# Reading a Nanobody Interface, One Substitution at a Time

## The surface the binder covers

The target is an SCP domain-containing protein from Actinomycetes, and the binder is a nanobody. The patch it covers is mostly loop, with a few helix and strand residues at the edges. It mixes aromatic rings, histidines, small polar side chains and exposed backbone.

Target sequence: MQPSPTSPPPPAPAGSTSSTARVVQLVNAARAKAGCRPVSVNSALTGAAQAHSADMARNNYFSHTSLDGRTAMQRMRAAGFTGSLMGENIAAGQTTADSVMSAWMKSSGHRANILNCGYRFIGVGHATGGSYGHYWTQDFGG

Starting binder sequence: QVQLVESGGGLVQAEGSLRLSCLVSGDIDDENLLGWYRQAPGKQREFVARIDSLGLIKYADSVRGRFTISKDNSKKTLYLQMGSLQPEDTAVYYCRLYSWGSYWGQGTQVTVSS

Predicted starting complex, target first:
Amino acid sequence: MQPSPTSPPPPAPAGSTSSTARVVQLVNAARAKAGCRPVSVNSALTGAAQAHSADMARNNYFSHTSLDGRTAMQRMRAAGFTGSLMGENIAAGQTTADSVMSAWMKSSGHRANILNCGYRFIGVGHATGGSYGHYWTQDFGG
Amino acid sequence: QVQLVESGGGLVQAEGSLRLSCLVSGDIDDENLLGWYRQAPGKQREFVARIDSLGLIKYADSVRGRFTISKDNSKKTLYLQMGSLQPEDTAVYYCRLYSWGSYWGQGTQVTVSS
């Protein structure tokens, strides 16, 4: 999925937890329509997601595997998540929770993570900076 | 299985050019990062250039202006066009993929004679 801002994006609140909370809200709305239980925010997943978003912004890259070679699952484990089921979505460029959620739901791979009824937990990160301006990470656990 | 196979290395005189290729095979996620690293004898492996799935490119300062990274998604091939080569560019050059995991090729030797 490629981010495609069409005009100057509106300013996102700097460091706002309301944007990441809005993503969780939208995830749970989508899950309800699909017949899945809601996911609960998990502090380890949130820490991993925020750190990865910040790392991508600071070091100006966009990938699931970080430049130090760690996979998403390794980062979630290092942050303290202990469940066996894990998944991750990332995005770059979208300035709002609603736009990033819309982009993820239009992508079959990203949508499959959001609508995986086996997940019980979520953590969302959002960082500003880098060439794409905004970086989002959505970590799921079950 | 993900595999990365480099080619195009060799012996070249200073100020010369080479084009390295890296053929990527296997299942790769769409949000990936491809890059080149190099390791000179007795030195640590160092970053040369990378390109992400959205087209953002970064170069090490030592190669900026002389090297060009590109990729051809239809051929699953990453390229490094190296120009104005100097003896300090002598190294084994490695292709690297950041996908669901981190993967390396076996490397291709580039030797620049003075």

Residues are numbered sequentially along each chain. Structures and binding effects alike are computed by models, so experiments might show something different.

At the start, three binder loops share the work. In CDR1, Glu31 hydrogen-bonds to the target's His64 and His110, and Leu33 packs against its Tyr61. In CDR2, Arg50 reaches the target's Asn59 and Leu67, while Asp52, Leu54 and Leu56 gather around its Tyr132. In CDR3, Tyr98 covers the target's Thr65, Ser66 and Leu67. Each trial below changes the parent, meaning the best design so far. Try to guess each answer before reading on.

## Around Phe62 and Tyr132

Trial 1. Would Leu54Met, in CDR2, leave the binder binding the target any differently from the parent?

Result: Yes, more strongly, by prediction, and the variant becomes the parent. Leu54 packs on the target's Phe62 and Tyr132, and Met54 packs on the same two rings. The contacts therefore don't explain the gain. They show only that this greasy spot accepts either side chain.

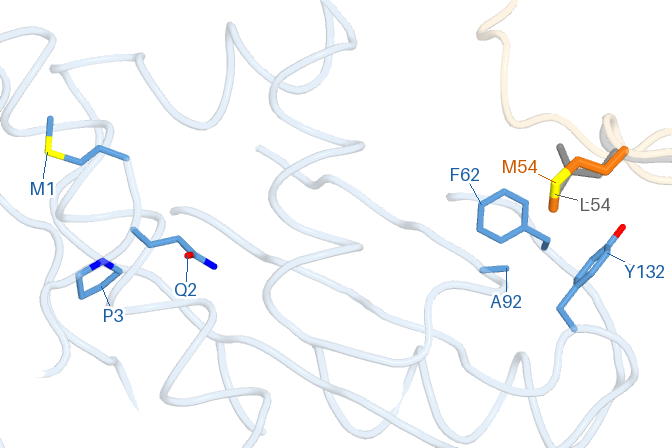
Close-up of Leu54Met near the target's Phe62, Ala92 and Tyr132, with the old side chain gray, the new one orange and the target's residues blue. Throughout, dashed lines are the polar contacts of just the one model drawn; the discussion ignores those that don't recur across predictions.

Trial 2. True or false: with Glu31Met/Leu33Met/Met54Ile, the binder no longer binds the target as well as the parent?

Result: True; predicted binding is far weaker, and the parent stays. Before the change, Glu31 bonds to the target's His64 and His110, Leu33 packs on its Tyr61, and Met54 sits on its Phe62 and Tyr132. The variant's pose is too uncertain to read new contacts. Methionine cannot replace the charge of Glu31, which may matter here, but the trial doesn't separate the three substitutions.

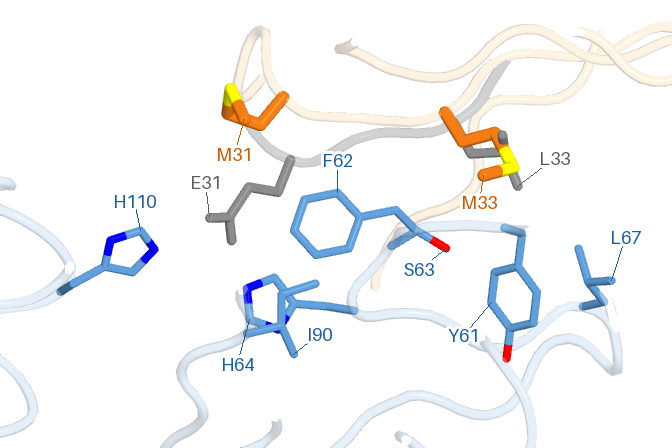
Glu31Met and Leu33Met laid onto the earlier design's pose, near the target's Tyr61, Phe62, His64 and His110.

## The loop from Thr65 to Leu67

Trial 3. Is the Tyr98Lys variant, changed in CDR3, a stronger or weaker binder than the parent?

Result: Far weaker, according to the model, so the parent is kept. Tyr98 lies across the target's Thr65, Ser66 and Leu67. With lysine, the model settles on no reliable pose. A likely reason is the loss of the aromatic ring, whose broad face suits this mixed surface better than a flexible charged chain.

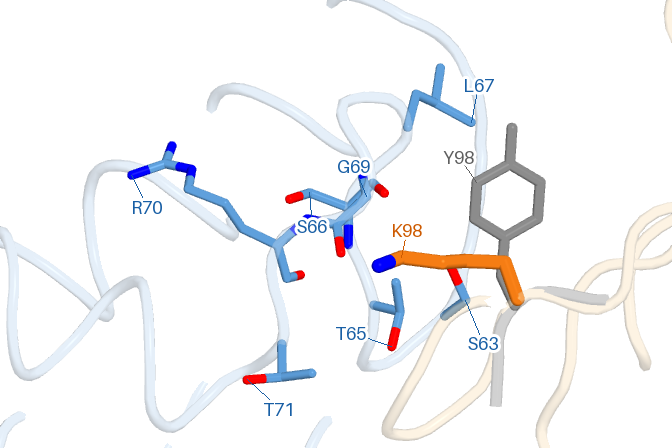
Tyr98Lys laid onto the earlier design's pose, near the target's Thr65, Ser66 and Leu67.

Trial 4. Any binding penalty from Arg96Val/Ser99Asp/Gly101Asp, all in CDR3?

Result: Yes, a large predicted penalty, and the parent is unchanged. Residues 99 and 101 keep their backbone hydrogen bonds to the target's Thr65. Arg96 only grazes the target's Leu67, Asp68 and Gly69, and Val96 loses even that, while the binder's Tyr98 no longer packs on Ser66. The two added negative charges could be part of the problem, but the trial cannot say which substitution is to blame.

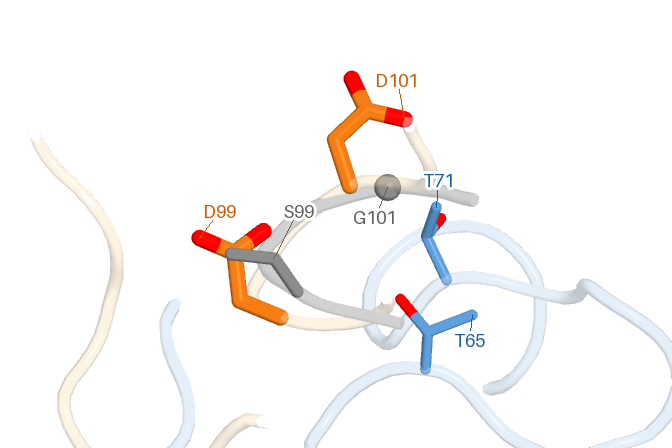
Close-up of Ser99Asp and Gly101Asp near the target's Thr65 and Thr71.

## From Tyr61 across to Tyr132

Trial 5. I'd be very thankful if you could tell me whether the Leu33Ile variant, changed in CDR1, loses or gains affinity relative to the parent.

Result: It loses affinity, and by a wide margin in the prediction; the parent stays. Yet Leu33 packs on the target's Tyr61, and Ile33 packs on both Tyr61 and Ser63. The listed contacts grow while predicted binding falls, so they don't explain the result. Even a swap between side chains of equal size and greasiness can be costly here.

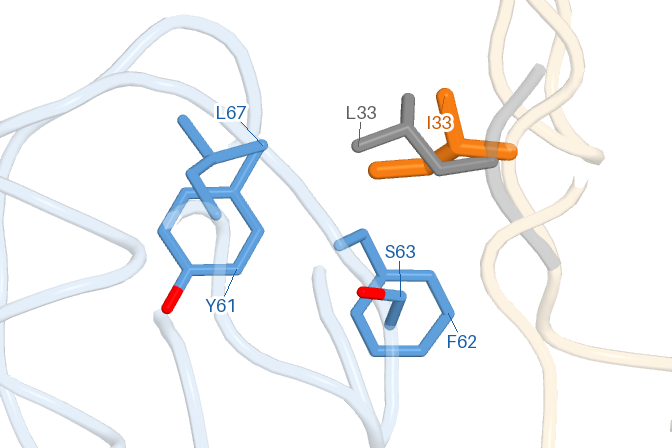
Close-up of Leu33Ile near the target's Tyr61, Phe62, Ser63 and Leu67.

Trial 6. Does Met54Leu/Leu56Tyr/Ser99Asp, spanning CDR2 and CDR3, improve complementarity at the interface with the target?

Result: Yes, predicted binding improves, and this variant becomes the parent. Leu54 packs on the target's Phe62 and Tyr132, just as Met54 does. Tyr56 keeps the old packing on the target's Asn60, Ser131 and Tyr132, and adds a hydrogen bond to Asn60 and a backbone one to Tyr132. Asp99 adds a backbone-to-backbone bond with Thr65, and the binder's Trp100 now packs on Glu88. Tyrosine's mix of ring and hydroxyl plausibly suits this polar, aromatic corner, though the gain belongs to the three changes together.

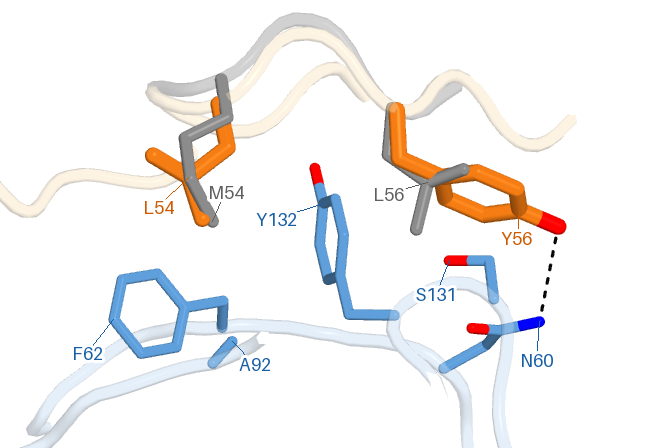
Close-up of Met54Leu and Leu56Tyr near the target's Asn60, Phe62, Ser131 and Tyr132.

## Asn59, His64 and Glu88

Trial 7. Would Arg50His, in CDR2, leave the binder binding the target any differently from the parent?

Result: Yes, more weakly, by prediction, and the parent stays. Arg50's side chain hydrogen-bonds to the backbone of the target's Asn59 and packs on Leu67. His50 bonds to the backbone of Asn60 instead and leaves Leu67. The binder's Lys58 picks up the Asn59 bond, but that doesn't restore predicted binding. Histidine is shorter and less reliably charged, which may be why it falls short.

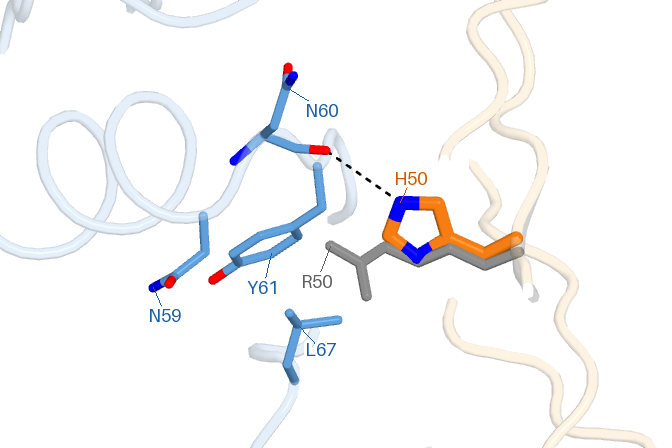
Close-up of Arg50His near the target's Asn59, Asn60, Tyr61 and Leu67.

Trial 8. True or false: with Asp29Ser/Leu54Arg/Gly101Pro, the binder no longer binds the target as well as the parent?

Result: True; it is predicted to bind far less well, and the parent holds. Asp29 makes only slight contact with the target's His64, Leu54 packs on Phe62 and Tyr132, and Gly101 makes a backbone hydrogen bond to Thr65. None of the replacements can be placed with confidence. Putting a charged arginine where leucine and methionine pack well is one plausible cause, but the trial isolates none of the three.

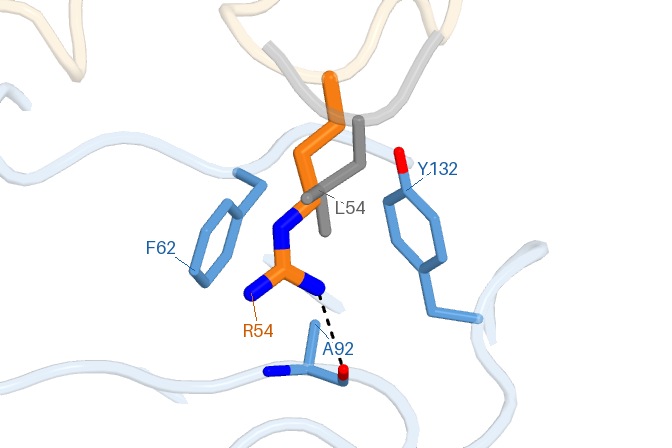
Close-up of Leu54Arg near the target's Phe62, Ala92 and Tyr132.

Trial 9. Is the Trp100Lys variant, changed in CDR3, a stronger or weaker binder than the parent?

Result: Weaker, in the model's estimate, so the parent remains. Trp100 packs on the target's His64 and Glu88. Lys100 still packs on His64 and keeps the backbone bond to Thr65, but it loses Glu88. The likely cost is the large aromatic surface, and lysine's opposite charge to Glu88 doesn't make up for it.

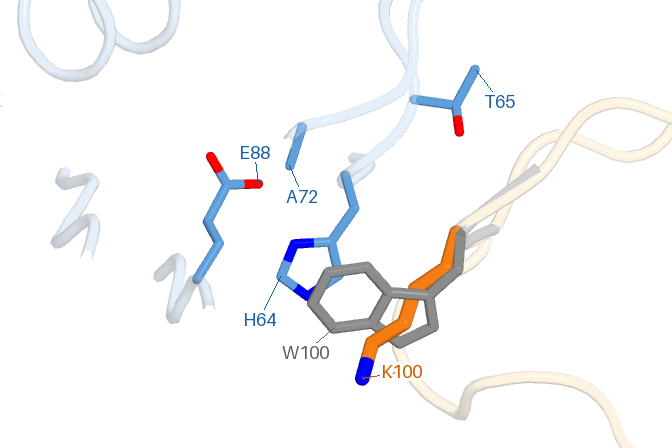
Close-up of Trp100Lys near the target's His64, Thr65, Ala72 and Glu88.

Trial 10. Any binding penalty from Asn32Val/Asp52Pro/Tyr98Leu, one substitution in each CDR?

Result: Yes, a heavy one by prediction, and the parent is kept. Asn32 hardly meets the target's Phe62. Asp52, however, packs on Phe62 and Tyr132 and hydrogen-bonds to Tyr132, and Tyr98 packs on Thr65, Ser66 and Leu67 and bonds to Leu67's backbone. The new pose is unreliable. Proline and leucine side chains cannot form hydrogen bonds, which may contribute, but the shares can't be divided.

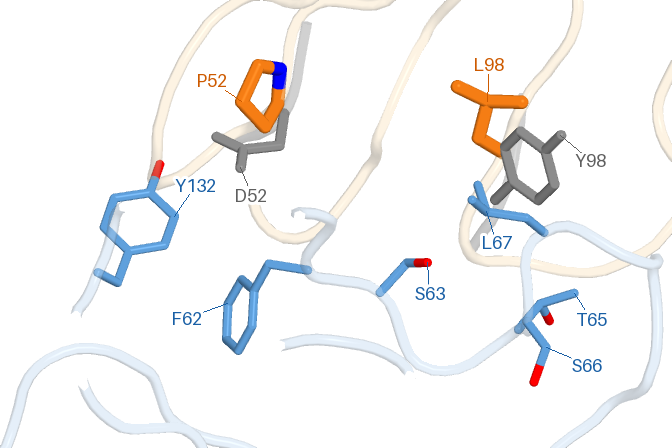
Asp52Pro and Tyr98Leu laid onto the earlier design's pose, near the target's Phe62, Thr65, Leu67 and Tyr132.

## Leu67 and its neighbours

Trial 11. I'd be very thankful if you could tell me whether the Arg50Tyr variant loses or gains affinity relative to the parent.

Result: It loses affinity, and the predicted drop is large; the parent stays. On paper Tyr50 looks generous. It keeps the bond to the backbone of the target's Asn59, adds one to Asn60, and packs on Tyr61 as well as Leu67. The contacts don't account for the loss, though the missing positive charge may.

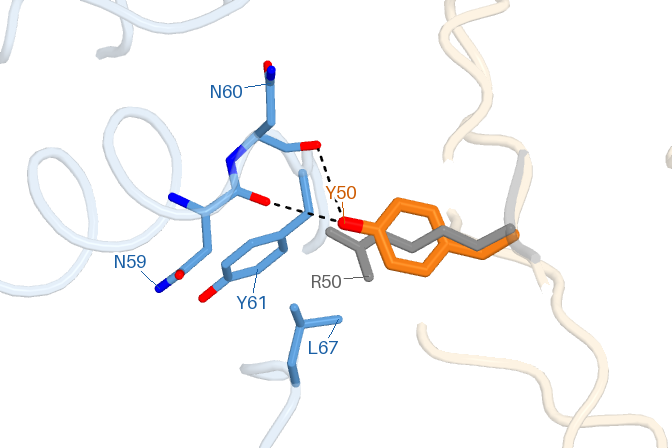
Close-up of Arg50Tyr near the target's Asn59, Asn60, Tyr61 and Leu67.

Trial 12. Does Tyr98Ser improve complementarity at the interface with the target?

Result: No, predicted binding worsens greatly, and the parent is unchanged. Tyr98 packs on the target's Thr65, Ser66 and Leu67 and bonds to Leu67's backbone. Ser98 merely brushes Thr65. The binder's Trp100 gains a contact with Ala72, which is no substitute. Serine is probably too small to cover what the ring covers.

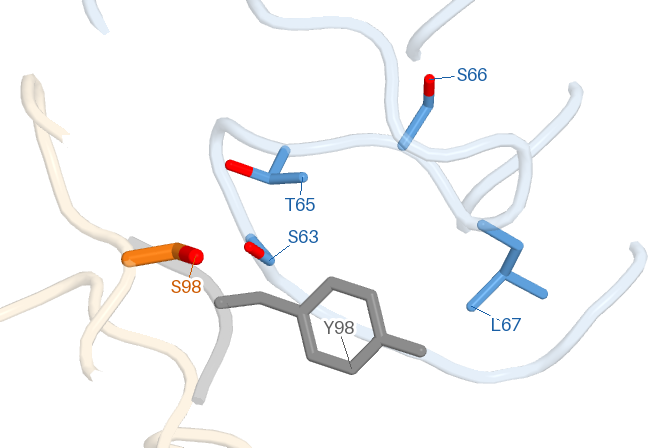
Close-up of Tyr98Ser near the target's Ser63, Thr65, Ser66 and Leu67.

Trial 13. Would Arg50Met leave the binder binding the target any differently from the parent?

Result: Yes, more weakly, the model predicts, and the parent stays. Met50 still packs on the target's Leu67 but gives up the hydrogen bond to Asn59's backbone. Lys58 of the binder takes up a bond there instead. Methionine keeps much of arginine's length without its charge or polarity, so length alone is apparently not enough.

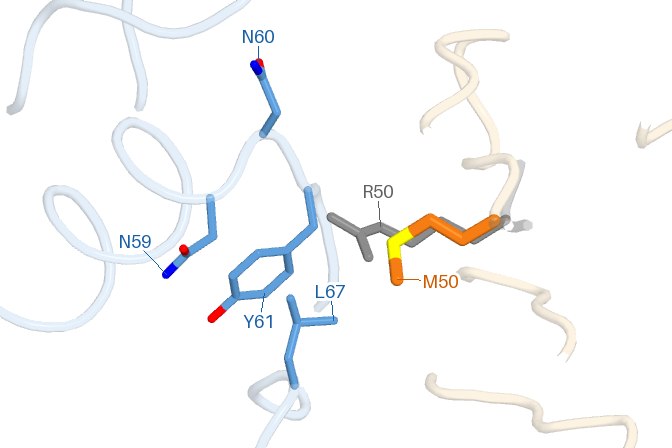
Close-up of Arg50Met near the target's Asn59, Asn60, Tyr61 and Leu67.

## Phe62, the histidines and Asn59

Trial 14. True or false: with Ser53Val, in CDR2, the binder no longer binds the target as well as the parent?

Result: True; predicted binding is much weaker, and the parent holds. Ser53 only skims the target's Phe62, whereas Val53 packs on it. An extra greasy contact might be expected to help, so the contacts leave this loss unexplained.

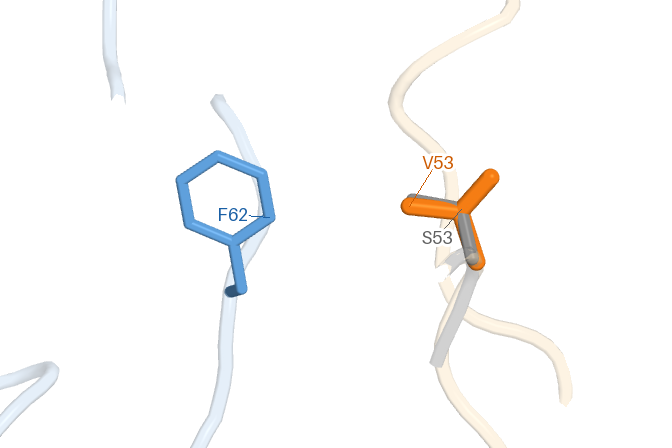
Close-up of Ser53Val near the target's Phe62.

Trial 15. Is the Glu31Lys variant, changed in CDR1, a stronger or weaker binder than the parent?

Result: Far weaker, by prediction, so the parent is kept. Glu31 packs on the target's Phe62 and hydrogen-bonds to His64 and His110. Lys31 has no dependable pose. Reversing the charge beside two histidines, which can themselves turn positive, is a likely reason.

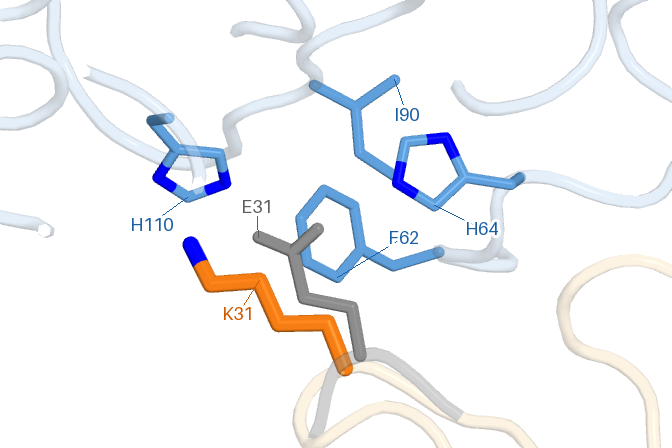
Glu31Lys laid onto the earlier design's pose, near the target's Phe62, His64, Ile90 and His110.

Trial 16. Any binding penalty from Arg50Ser?

Result: Yes, a severe predicted penalty, and the parent remains. Ser50 makes no lasting contact with the target, so both the bond to Asn59's backbone and the packing on Leu67 go. Lys58 again bonds to Asn59's backbone without rescuing the design. Serine is presumably too short, and it carries no charge.

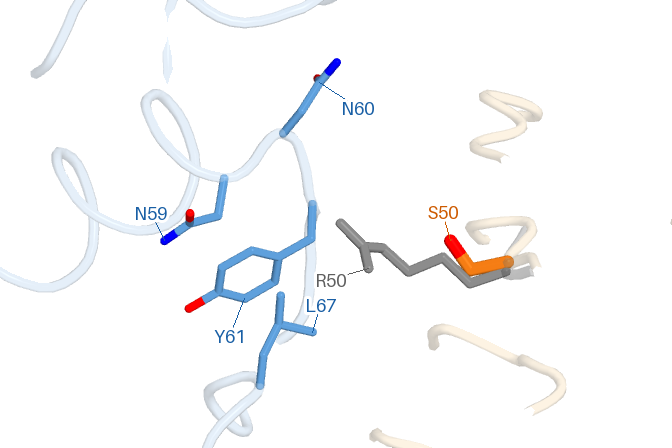
Close-up of Arg50Ser near the target's Asn59, Asn60, Tyr61 and Leu67.

Trial 17. I'd be very thankful if you could tell me whether the Glu31Leu/Asp52Ile/Ser102Gln variant loses or gains affinity relative to the parent.

Result: It loses affinity, with a large predicted drop, and the parent stands. Glu31 and Asp52 supply hydrogen bonds to the target's His64, His110 and Tyr132, while Ser102 lies at the fringe near Thr65 and Gly69. The variant's pose is unreliable. Leucine and isoleucine cannot replace those polar bonds, a plausible cause, though the trial doesn't separate the substitutions.

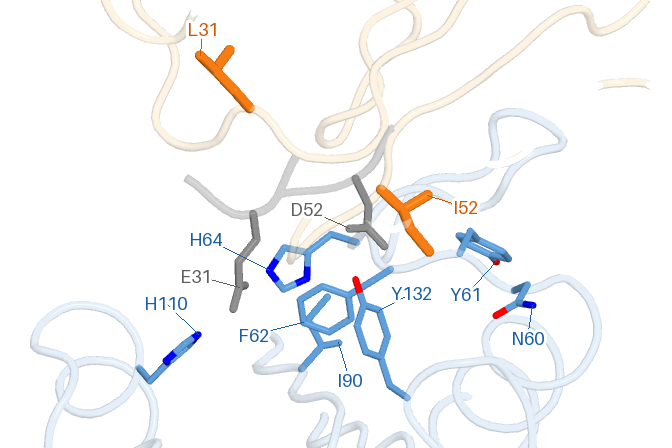
Glu31Leu and Asp52Ile laid onto the earlier design's pose, near the target's Phe62, His64, His110 and Tyr132.

## The best design

The best design is the parent set in trial 6. It differs from the start by Leu56Tyr and Ser99Asp, with residue 54 back to leucine, and its predicted binding is far stronger than the start's.

Final binder sequence: QVQLVESGGGLVQAEGSLRLSCLVSGDIDDENLLGWYRQAPGKQREFVARIDSLGYIKYADSVRGRFTISKDNSKKTLYLQMGSLQPEDTAVYYCRLYDWGSYWGQGTQVTVSS

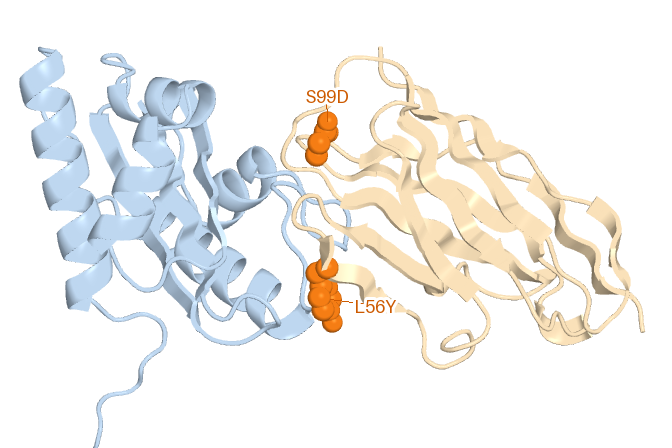
The whole final complex, with the target pale blue, the binder pale orange and the side chains that differ from the start as orange spheres.

## What this target wants from a binder

The predictions favor an acidic residue at binder position 31, facing the target's His64 and His110. Lysine alone does badly there, and methionine and leucine fail in company. Position 50 wants arginine: histidine, methionine, tyrosine and serine each weaken predicted binding, even when some contacts survive.

Position 98 wants tyrosine over the target's Thr65 to Leu67. Lysine and serine each fail alone, and leucine fails in a group. Tryptophan is favored over lysine at position 100, near the target's His64 and Glu88.

Position 54 accepts leucine or methionine against the target's Phe62 and Tyr132; isoleucine and arginine appear only in losing combinations. Tyrosine at 56 and aspartate at 99 look promising, but they arrive together. Aspartate at 52 seems worth keeping, though it is never tested alone.

Avoid losing the charge at 31 or 50, or shrinking the ring at 98. Be wary, too, of small greasy swaps: Leu33Ile and Ser53Val both add contacts and are still predicted to bind far worse. A longer contact list is not, by itself, a better interface.